User: The target is a GST N-terminal domain-containing protein from leotiomyceta.

Target sequence: MDTKVVFYDIAMRPPVEKNNSAVNPWKTRLALNFKSVPYSTNWVPLPDVSKVRTSLNIPACRKFADGTDFHTLPILVDPATSLKLGDSFDIAVYLQKQYPAGNDLFPPQPLDYVFSPDAAILIPLSECDEGEYPQYARFNMNIDAAFTTHVALMVQGLPLDPATADVTKAEFVRRAGVSCWEDFAVTSEQREKLIASFRDMLGGLAKTFSGNGPFLLGERANYADFIVGAWLRMASKTLPSEEWELVKGWHGGVFGRLHDALEIYAVVH

Starting minibinder: RRRRDDYEEAEALYRRMSPEQRRQMLRAYIGYNVDNGDDFDDLPDLPDFGDFGDPDDAVRKIFQFLQRLFYDMFFDFDLSRS

The predicted pose of the binder on its target:
């Protein structure tokens, strides 16, 4: 009997296994590979995400501002337990509990990085319970907020599927309430300021690395490295190559080394 | 939840603007680091938000809404919302 975990990820530009760039699915993929959990990937086109999630009877864990359900990936289905989960952090907690023989996702560590913009963070980056690993949940929230502040650097480089790119762009325009896709364009002056801000933000994060290896704690990876690494994977697939080379070299090469060290966990099954 | 109430308030503020004002705020958000301490003096003319008091607080809330909007659009890529 095939009892493989089924992992649902977003189908970006074909070949989908080369262009997977969505951050939260990457957190789950890195964790699955790190735990050595056998899995297969079901690739979901962007227009189909709500339909697929609804057909699996997985409640939305996110809502739009008007309170309507916001359906997301990743989704994990484990035939061994009949469990279906739809939040990347909840999935990581589940993998730790269900597959204890694998590598430890949540070793104790400080995780005291705080992203403190001038105003309060309004992103409910997860509406799921922080309960079992609150330091990791808070770290996840801070990292997502910090990178999201700079994500405009990555928008124009998204590897959208040509078959649905126009529909995707139109939906982004509609959500922002602006007139056209070009309203997301970043001028050369704005881009310079945003890159400098991104470098400074990563400088604060770089200070939290132990220095005894490529990972936050040193020589062994854990879920905190996958949170940061997922964002670096998106950046690597969306930034112009010259800018990605800058990122890899910043702060003594900390993020380049992290990205490279996580490659062994970046396998697509 | 208090964060949800703040988000609803920030969206309402953003939606009071005209489409052209929203474009200008989007461009301003994309180009600025919210930590740099600017007073937002070079931003486009805003509607009167008199019930919110401080105009700089209005700009901060609009930027917080845009941060959430970008997170929702680029983190999950869900196209089902109409």
């Amino acid at each position: 009997m095939d009892t493989k975990v089924v992992f649902y990820d977003i189908a970006m530009r074909p070949p989908v296994e080369k262009n997977n760039s969505a951050v939260n699915p990457w957190k789950t993929r890195l964790a699955l590979n790190f735990k050595s959990v056998p899995y297969s990937t079901n690739w979901v086109p962007l227009p189909d995400v709500s339909k697929v999630r609804t057909s699996l009877n997985i409640p939305a864990c996110r809502k739009f501002a008007d309170g309507t359900d916001f359906h997301t990936l990743p989704i994990l289905v484990d035939p061994a337990t009949s469990l279906k989960l739809g939040d990347s952090f909840d999935i990581a907690v589940y993998l730790q509990k269900q597959y204890p023989a694998g590598n430890d996702l949540f070793p104790p560590q400080p995780l005291d990085y705080v992203f403190s913009p001038d105003a309060a963070i309004l992103i409910p980056l997860s509406e799921c319970d922080e309960g079992e690993y609150p330091q990791y949940a808070r770290f996840n929230m801070n990292i997502d907020a910090a990178f999201t502040t700079h994500v405009a650097l990555m928008v124009q480089g998204l590897p959208l599927d040509p078959a649905t790119a126009d529909v995707t762009k139109a939906e982004f325009v509609r959500r922002a309430g602006v007139s056209c896709w070009e309203d997301f364009a970043v001028t050369s002056e704005q881009r310079e300021k945003l890159i400098a801000s991104f470098r400074d933000m990563l400088g604060g994060l770089a200070k939290t690395f132990s220095g005894n290896g490529p990972f936050l704690l040193g020589e062994r990876a854990n879920y905190a490295d996958f949170i940061v690494g997922a964002w670096l994977r998106m950046a690597s697939k969306t930034l112009p190559s010259e800018e990605w080379e800058l990122v890899k070299g910043w702060h003594g090469g900390v993020f380049g080394r992290l990205h490279d060290a996580l490659e062994i966990y970046a396998v697509v099954h | 939840r208090r964060r949800r109430d703040d988000y609803e308030e920030a969206e309402a503020l953003y939606r009071r603007m005209s489409p052209e004002q929203r474009r200008q705020m989007l461009r301003a958000y994309i180009g600025y680091n919210v930590d740099n301490g600017d007073d937002f003096d070079d931003l486009p003319d805003l509607p009167d938000f008199g019930d919110f008091g401080d105009p700089d607080d209005a700009v901060r809330k609009i930027f917080q809404f845009l941060q959430r909007l970008f997170y929702d659009m680029f983190f999950d890529f869900d196209l089902s919302r109409s």

All structures and binding outcomes here are computed, with no measured affinities behind them.

Claim: the Arg4His/Glu8Met/Gln64Tyr/Asp76Trp mutant and the starting design bind about equally. True or false?

Reply: True, as predicted. Binder Trp76 trades a salt bridge with target Arg62 for packing on Ile10 and Ala22. Tyr64 meets target Ile123 but loses a hydrogen bond to the Ala120 backbone, while His4 and Met8 touch target Ala65. Gains and losses may cancel. The starting design remains the template, the best so far.

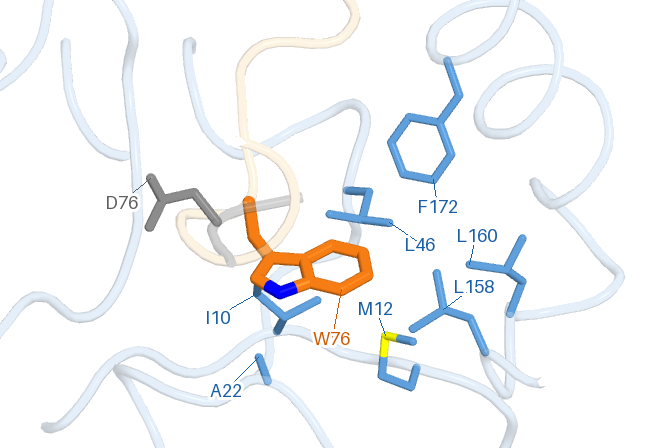
Asp76Trp near target Ile10 and Ala22, with the old side chain gray, the new one orange and target residues blue. The close-ups each come from a single predicted structure, whose polar contacts are dashed; only those that persist from model to model count as bonds in the text.

User: Does Arg23Lys/Tyr29Trp improve affinity?

Reply: Yes, predicted affinity improves. In the binder's second helix, Lys23 keeps the salt bridge to target Asp183, and Trp29 rests on target Val151, where tyrosine only grazed Thr148 and Thr149. Binder Phe74 also gains target Trp181 and Phe184. Better hydrophobic packing is plausible, though neither substitution is isolated. This becomes the template.

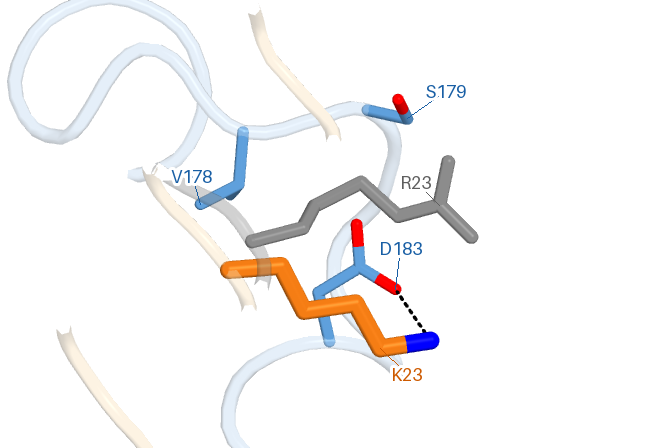
Arg23Lys beside target Asp183.

User: What is the expected outcome of Lys23Ala/Tyr32Phe/Gln64Ala/Asp76Asn?

Reply: Probably unchanged binding, so the template stays. Binder positions 23 and 76 lose their salt bridges to target Asp183 and Arg62, suggesting neither is essential. Asn76 still hydrogen-bonds to target Asn24, Ala64 touches target Leu122, and position 32 remains without a steady partner.

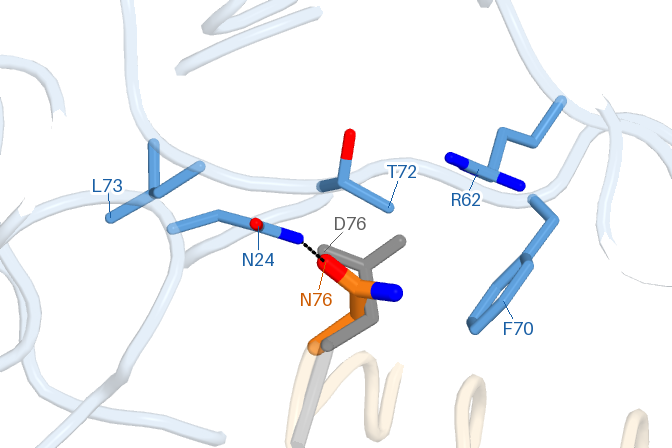
Asp76Asn near target Asn24, Arg62 and Thr72.

User: Might the Tyr14Trp/Arg22Leu/Arg68His/Leu79Ala mutant bind more poorly?

Reply: Yes, far poorer binding is expected, and it is dropped. Leu79, in the binder's tail loop, lies against target Leu46, Pro47, Thr168, Glu171 and Phe172; alanine reaches only Glu171. Leu22 loses a hydrogen bond to the target's Gly177 backbone, Trp14 keeps one to Ala176, and His68 moves from target Lys63 to Pro124. The lost leucine packing is a likely contributor, but blame cannot be separated.

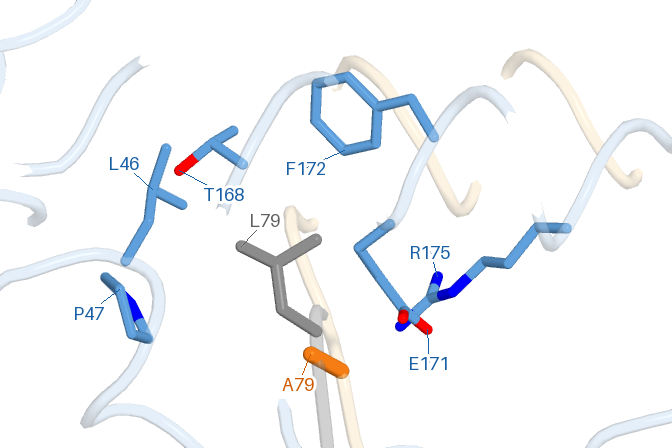
Leu79Ala near target Leu46, Glu171 and Phe172.

User: Is Arg4Asn/Val34Ile a help, a hindrance, or neither?

Reply: Neither, by prediction, and the template stands. Binder Ile34 sits on target Lys193 and Leu194 just as valine does, so its extra carbon finds no new partner. Asn4 only brushes target Phe64 and Ala65.

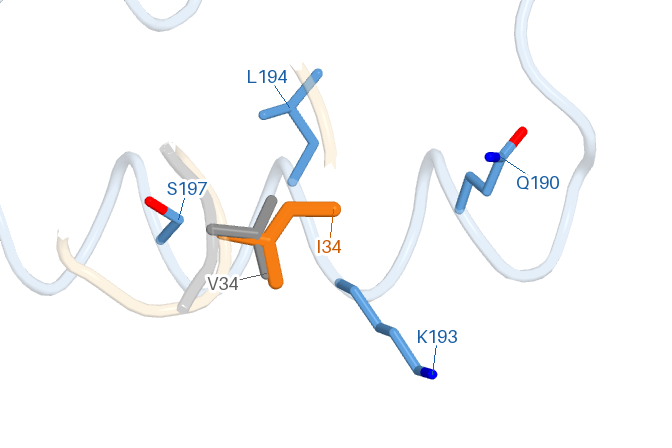
Val34Ile against target Lys193 and Leu194.

User: Claim: the Glu8Tyr/Gln67Asn/Asp72His/Asp76Arg mutant binds about as well as the template. True or false?

Reply: True in the predictions, so nothing is carried forward. Both binder aspartates give up salt bridges to target Arg62, with His72 meeting target Phe64 and Arg76 holding Thr72. The shorter Asn67 loses target Ala145 and Thr148, and Tyr8 contributes little contact. A new salt bridge from binder Arg68 to target Asp66 may compensate.

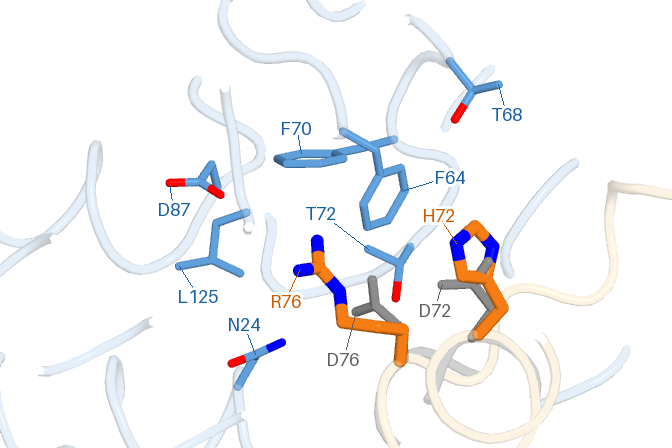
Asp76Arg and Asp72His near target Phe64 and Thr72.

User: Does Arg60Tyr/Ser82Ile raise affinity?

Reply: No, predicted affinity is steady, and the template is kept. Binder Tyr60 hydrogen-bonds to the backbone of target Asp118 and Ala119, where arginine had no lasting contact. The terminal Ile82 settles on target Val167 and Glu171. These additions bring no evident benefit, perhaps because they are peripheral.

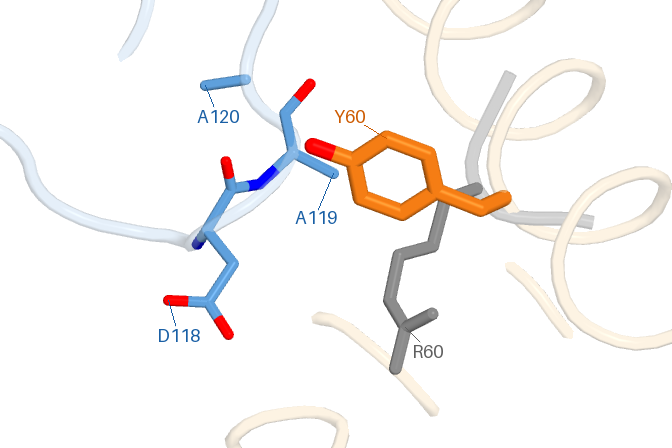
Arg60Tyr beside target Asp118 and Ala119.

User: What outcome is expected for Arg60Met/Phe77Tyr?

Reply: Probably unchanged binding, leaving the same template. Binder Tyr77 retains target Leu46 and Phe172 but loses Ile10 and Ala22, so this hydrophobic patch seems to tolerate a hydroxyl without rewarding it. Met60, like arginine, has no steady partner.

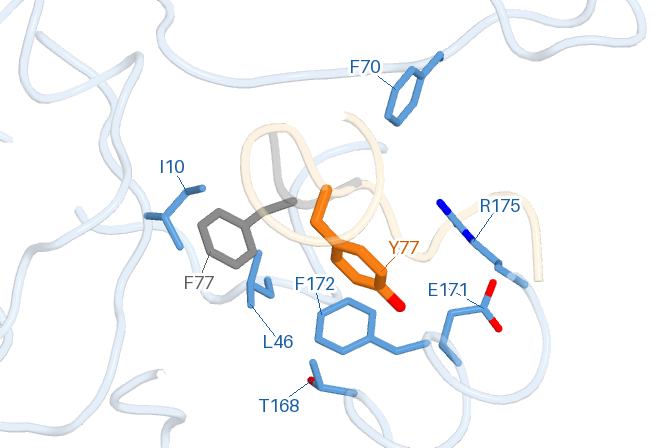
Phe77Tyr near target Ile10, Leu46 and Phe172.

User: Might Val34Thr/Met73Leu weaken binding?

Reply: No; predicted binding is similar, and the template holds. In the binder's third helix, Leu73 keeps methionine's contacts with target Phe172 and Arg175 but falls short of Phe184. Thr34, shaped like valine, preserves target Lys193 and Leu194 and adds Ser197.

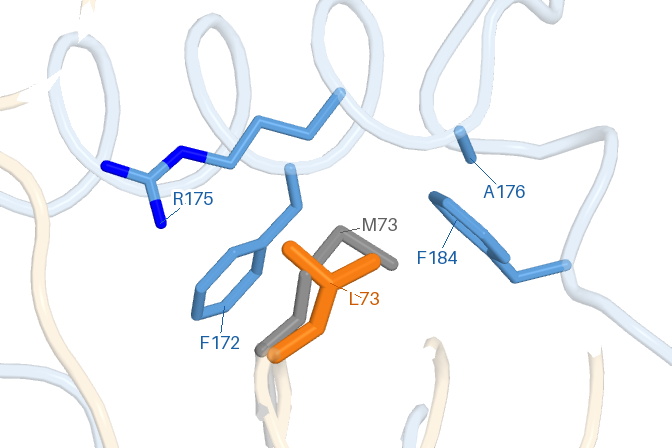
Met73Leu near target Phe172, Arg175 and Phe184.

User: What is the verdict on Arg3Ser/Glu8Leu: help, hindrance, or neither?

Reply: Neither is predicted, so neither substitution is kept. Binder Ser3 loses a glancing contact with target Leu122, while Leu8 leans on target Ala65 and Asp66, which glutamate hardly engaged. This end of the first helix appears to matter little.

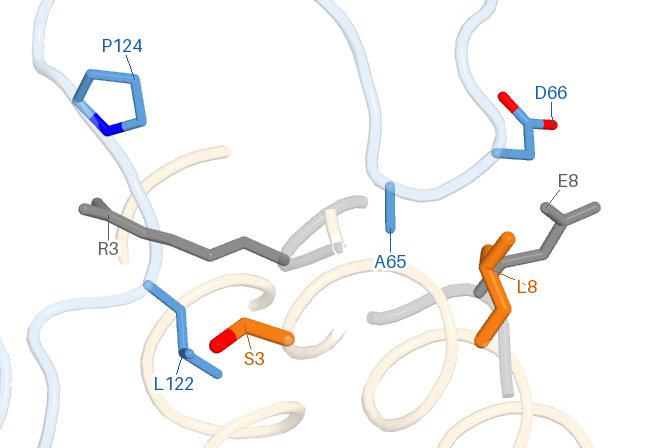
Arg3Ser and Glu8Leu near target Ala65, Asp66 and Leu122.

User: Claim: the Gln67Phe/Arg68Gln/Met73Leu/Phe75Val mutant and the template bind about equally. True or false?

Reply: False; the mutant is predicted to bind better and becomes the template. Binder Phe67 exchanges a hydrogen bond to the target's Ala145 backbone for packing across Ile121, Ala145 and Thr148. Gln68 removes a positive charge near target Arg62. Leu73 again loses target Phe184, and Val75 keeps only Trp231 of phenylalanine's broad contacts. The new ring and reduced repulsion could explain the gain, but neither is tested alone.

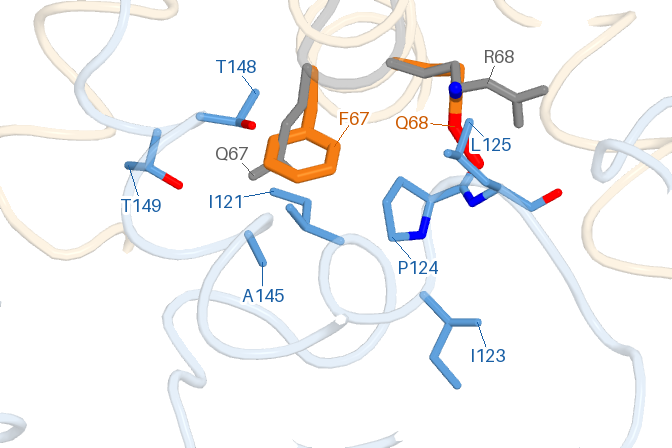
Gln67Phe and Arg68Gln near target Ile121, Pro124, Ala145 and Thr148.

User: Does Phe67Tyr/Leu73Ile improve affinity?

Reply: No, computed affinity is level, and the template stays. Binder Tyr67 keeps the ring's contacts and adds target Ala120 and Leu122. Ile73, like leucine, touches target Phe172 and Arg175. Both sites seem to accept close chemical relatives.

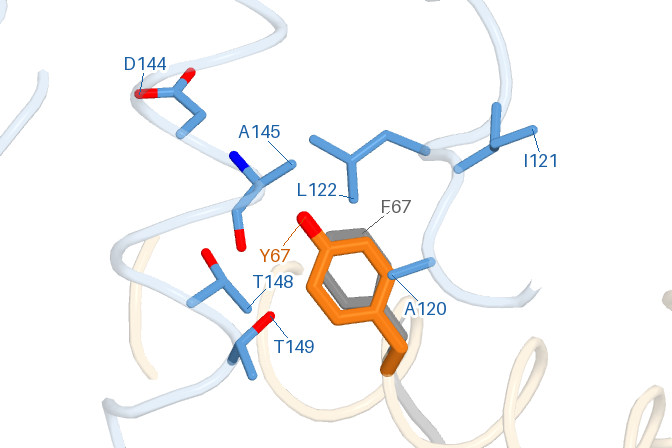
Phe67Tyr among target Ile121, Leu122, Ala145 and Thr148.

User: What is the expected outcome of Tyr14Phe/Leu73Met?

Reply: Probably unchanged binding, with no change of template. Lacking the hydroxyl, binder Phe14 cannot hydrogen-bond to the target's Ala176 backbone. Met73 adds target Ala176 and Phe184, possibly offsetting that loss. Again, methionine and leucine look interchangeable here.

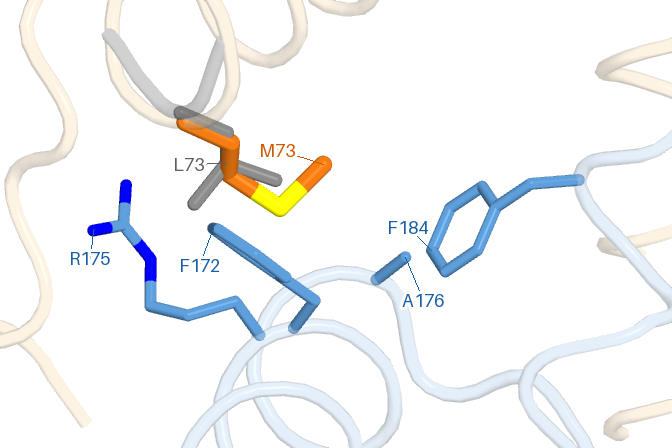
Leu73Met near target Phe172, Ala176 and Phe184.

User: Might the Arg27Lys/Val75Leu mutant bind more poorly?

Reply: No; similar binding is expected, and the template remains. Binder Lys27 loses a hydrogen bond to the target's Ala185 backbone but keeps its own backbone bond to Gln190. Leu75 extends beyond target Trp231 to Val23 and Asp144, yet the extra bulk brings no net gain.

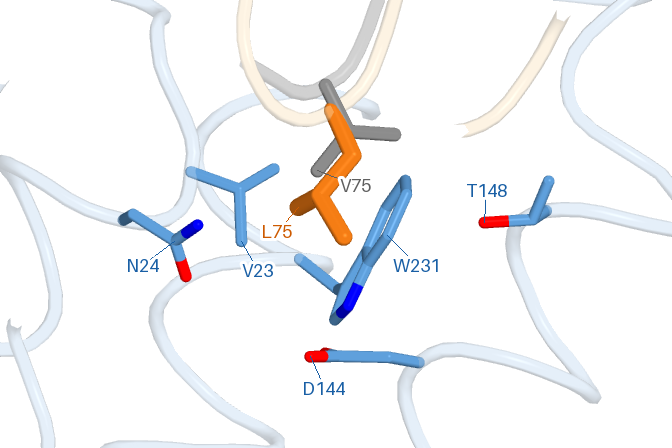
Val75Leu near target Val23, Asp144 and Trp231.

User: Is Arg60Ile/Asp78Ile a help, a hindrance, or neither?

Reply: Neither, as modelled, so it is not adopted. Binder Ile78 keeps its backbone bond to target Arg175 and adds packing on target Phe64, Phe70 and Thr72. However, binder Arg81 loses its hold on target Arg174 and Arg175, perhaps cancelling the gain. Position 60 remains unengaged.

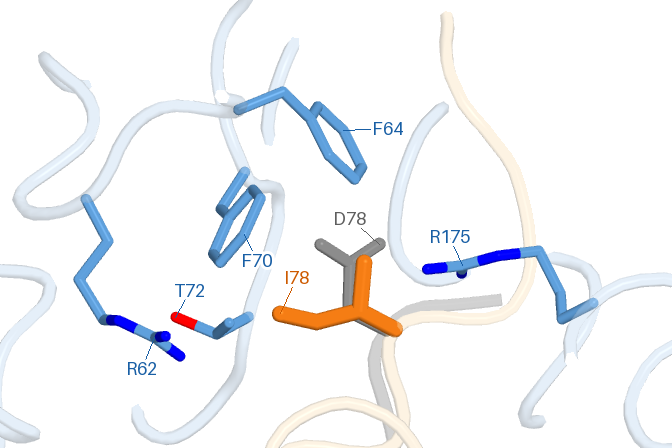
Asp78Ile near target Phe64, Phe70, Thr72 and Arg175.

User: Claim: the Arg4Ala/Arg15Glu/Leu69Asp/Phe74Tyr mutant binds about as well as the template. True or false?

Reply: False; it is predicted to bind far worse and is dropped. It has no reliable modelled placement, so only the old contacts offer clues. Binder Phe74 nestles among target Val155, Phe172, Trp181 and Phe184, and Leu69 covers target Ala176. Burying a hydroxyl and a charge there could be costly. Binder Arg15's hydrogen bond to the target's Arg175 backbone and Arg4's contact with Ala65 are also at stake, so no single cause is established.

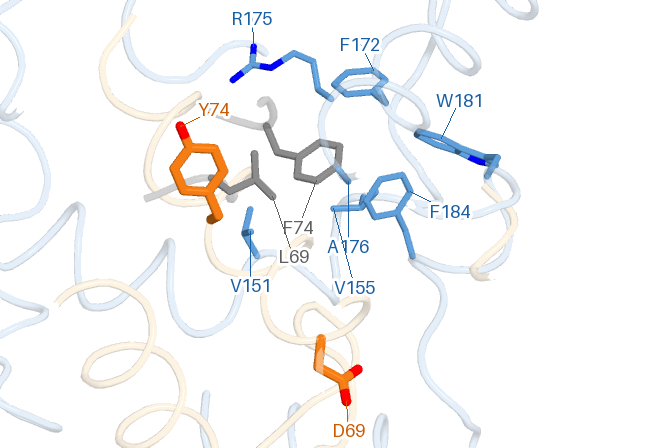
Phe74Tyr and Leu69Asp near target Phe172, Ala176, Trp181 and Phe184, with the mutant laid onto the template's pose.

User: Does Leu69Lys/Leu73Tyr improve affinity?

Reply: No, predicted affinity drops, and the template stays. Binder Lys69 loses leucine's contact with target Ala176. Tyr73 keeps target Phe172 and Arg175, adding Ala176 and a hydrogen bond to the Arg175 backbone. Both mutants with a charge at 69 fare worse, suggesting it needs a nonpolar residue, although tyrosine's bulk may also contribute.

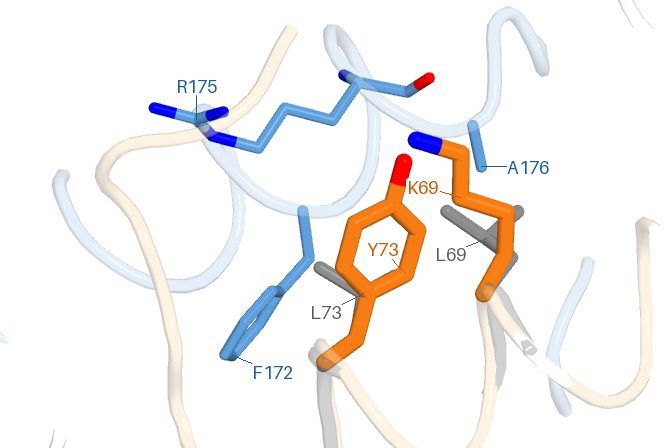
Leu73Tyr and Leu69Lys near target Phe172, Arg175 and Ala176.

User: Which design is best overall, and what does this target want?

Reply: The best carries Arg23Lys/Tyr29Trp/Gln67Phe/Arg68Gln/Met73Leu/Phe75Val. It is predicted to bind far better than the start, with a confidently modelled interface.

Final sequence: RRRRDDYEEAEALYRRMSPEQRKQMLRAWIGYNVDNGDDFDDLPDLPDFGDFGDPDDAVRKIFQFLFQLFYDLFVDFDLSRS

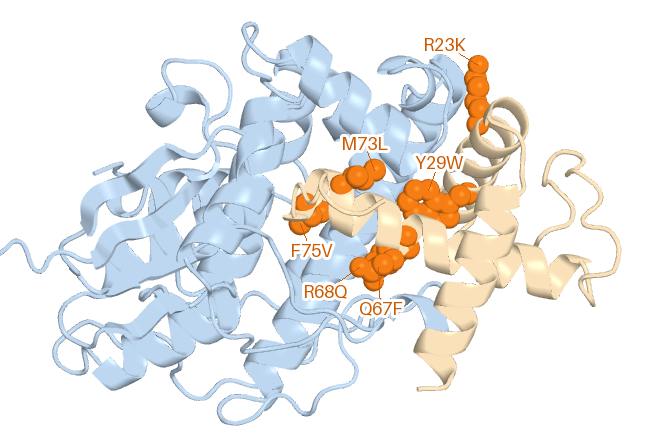
The final complex, with the target pale blue, the binder pale orange and side chains that differ from the start as orange spheres.

The predictions favor a largely hydrophobic third helix and tail. Binder Phe70 and Phe74 cover the target surface around Val151, Val155, Trp181 and Phe184, while Phe77 and Leu79 flank target Phe172. Binder Tyr71 hydrogen-bonds to target Asn24 and Asp144. The second helix adds packing through Leu26 and Ile30, and binder Arg15 and Arg22 bond to the target backbone at Arg175 and Gly177.

The favored binder choices are an aromatic ring at 67, neutral glutamine at 68, leucine at 69, leucine, isoleucine or methionine at 73, and valine or leucine at 75. Trp29 is worth keeping, though it has no steady target contact in the final model. Positions 8, 60, 64 and 76 tolerate variety.

The predictions argue against charge at 69, a more polar residue at 74 and a small one at 79, although each warning comes from mutants with several substitutions.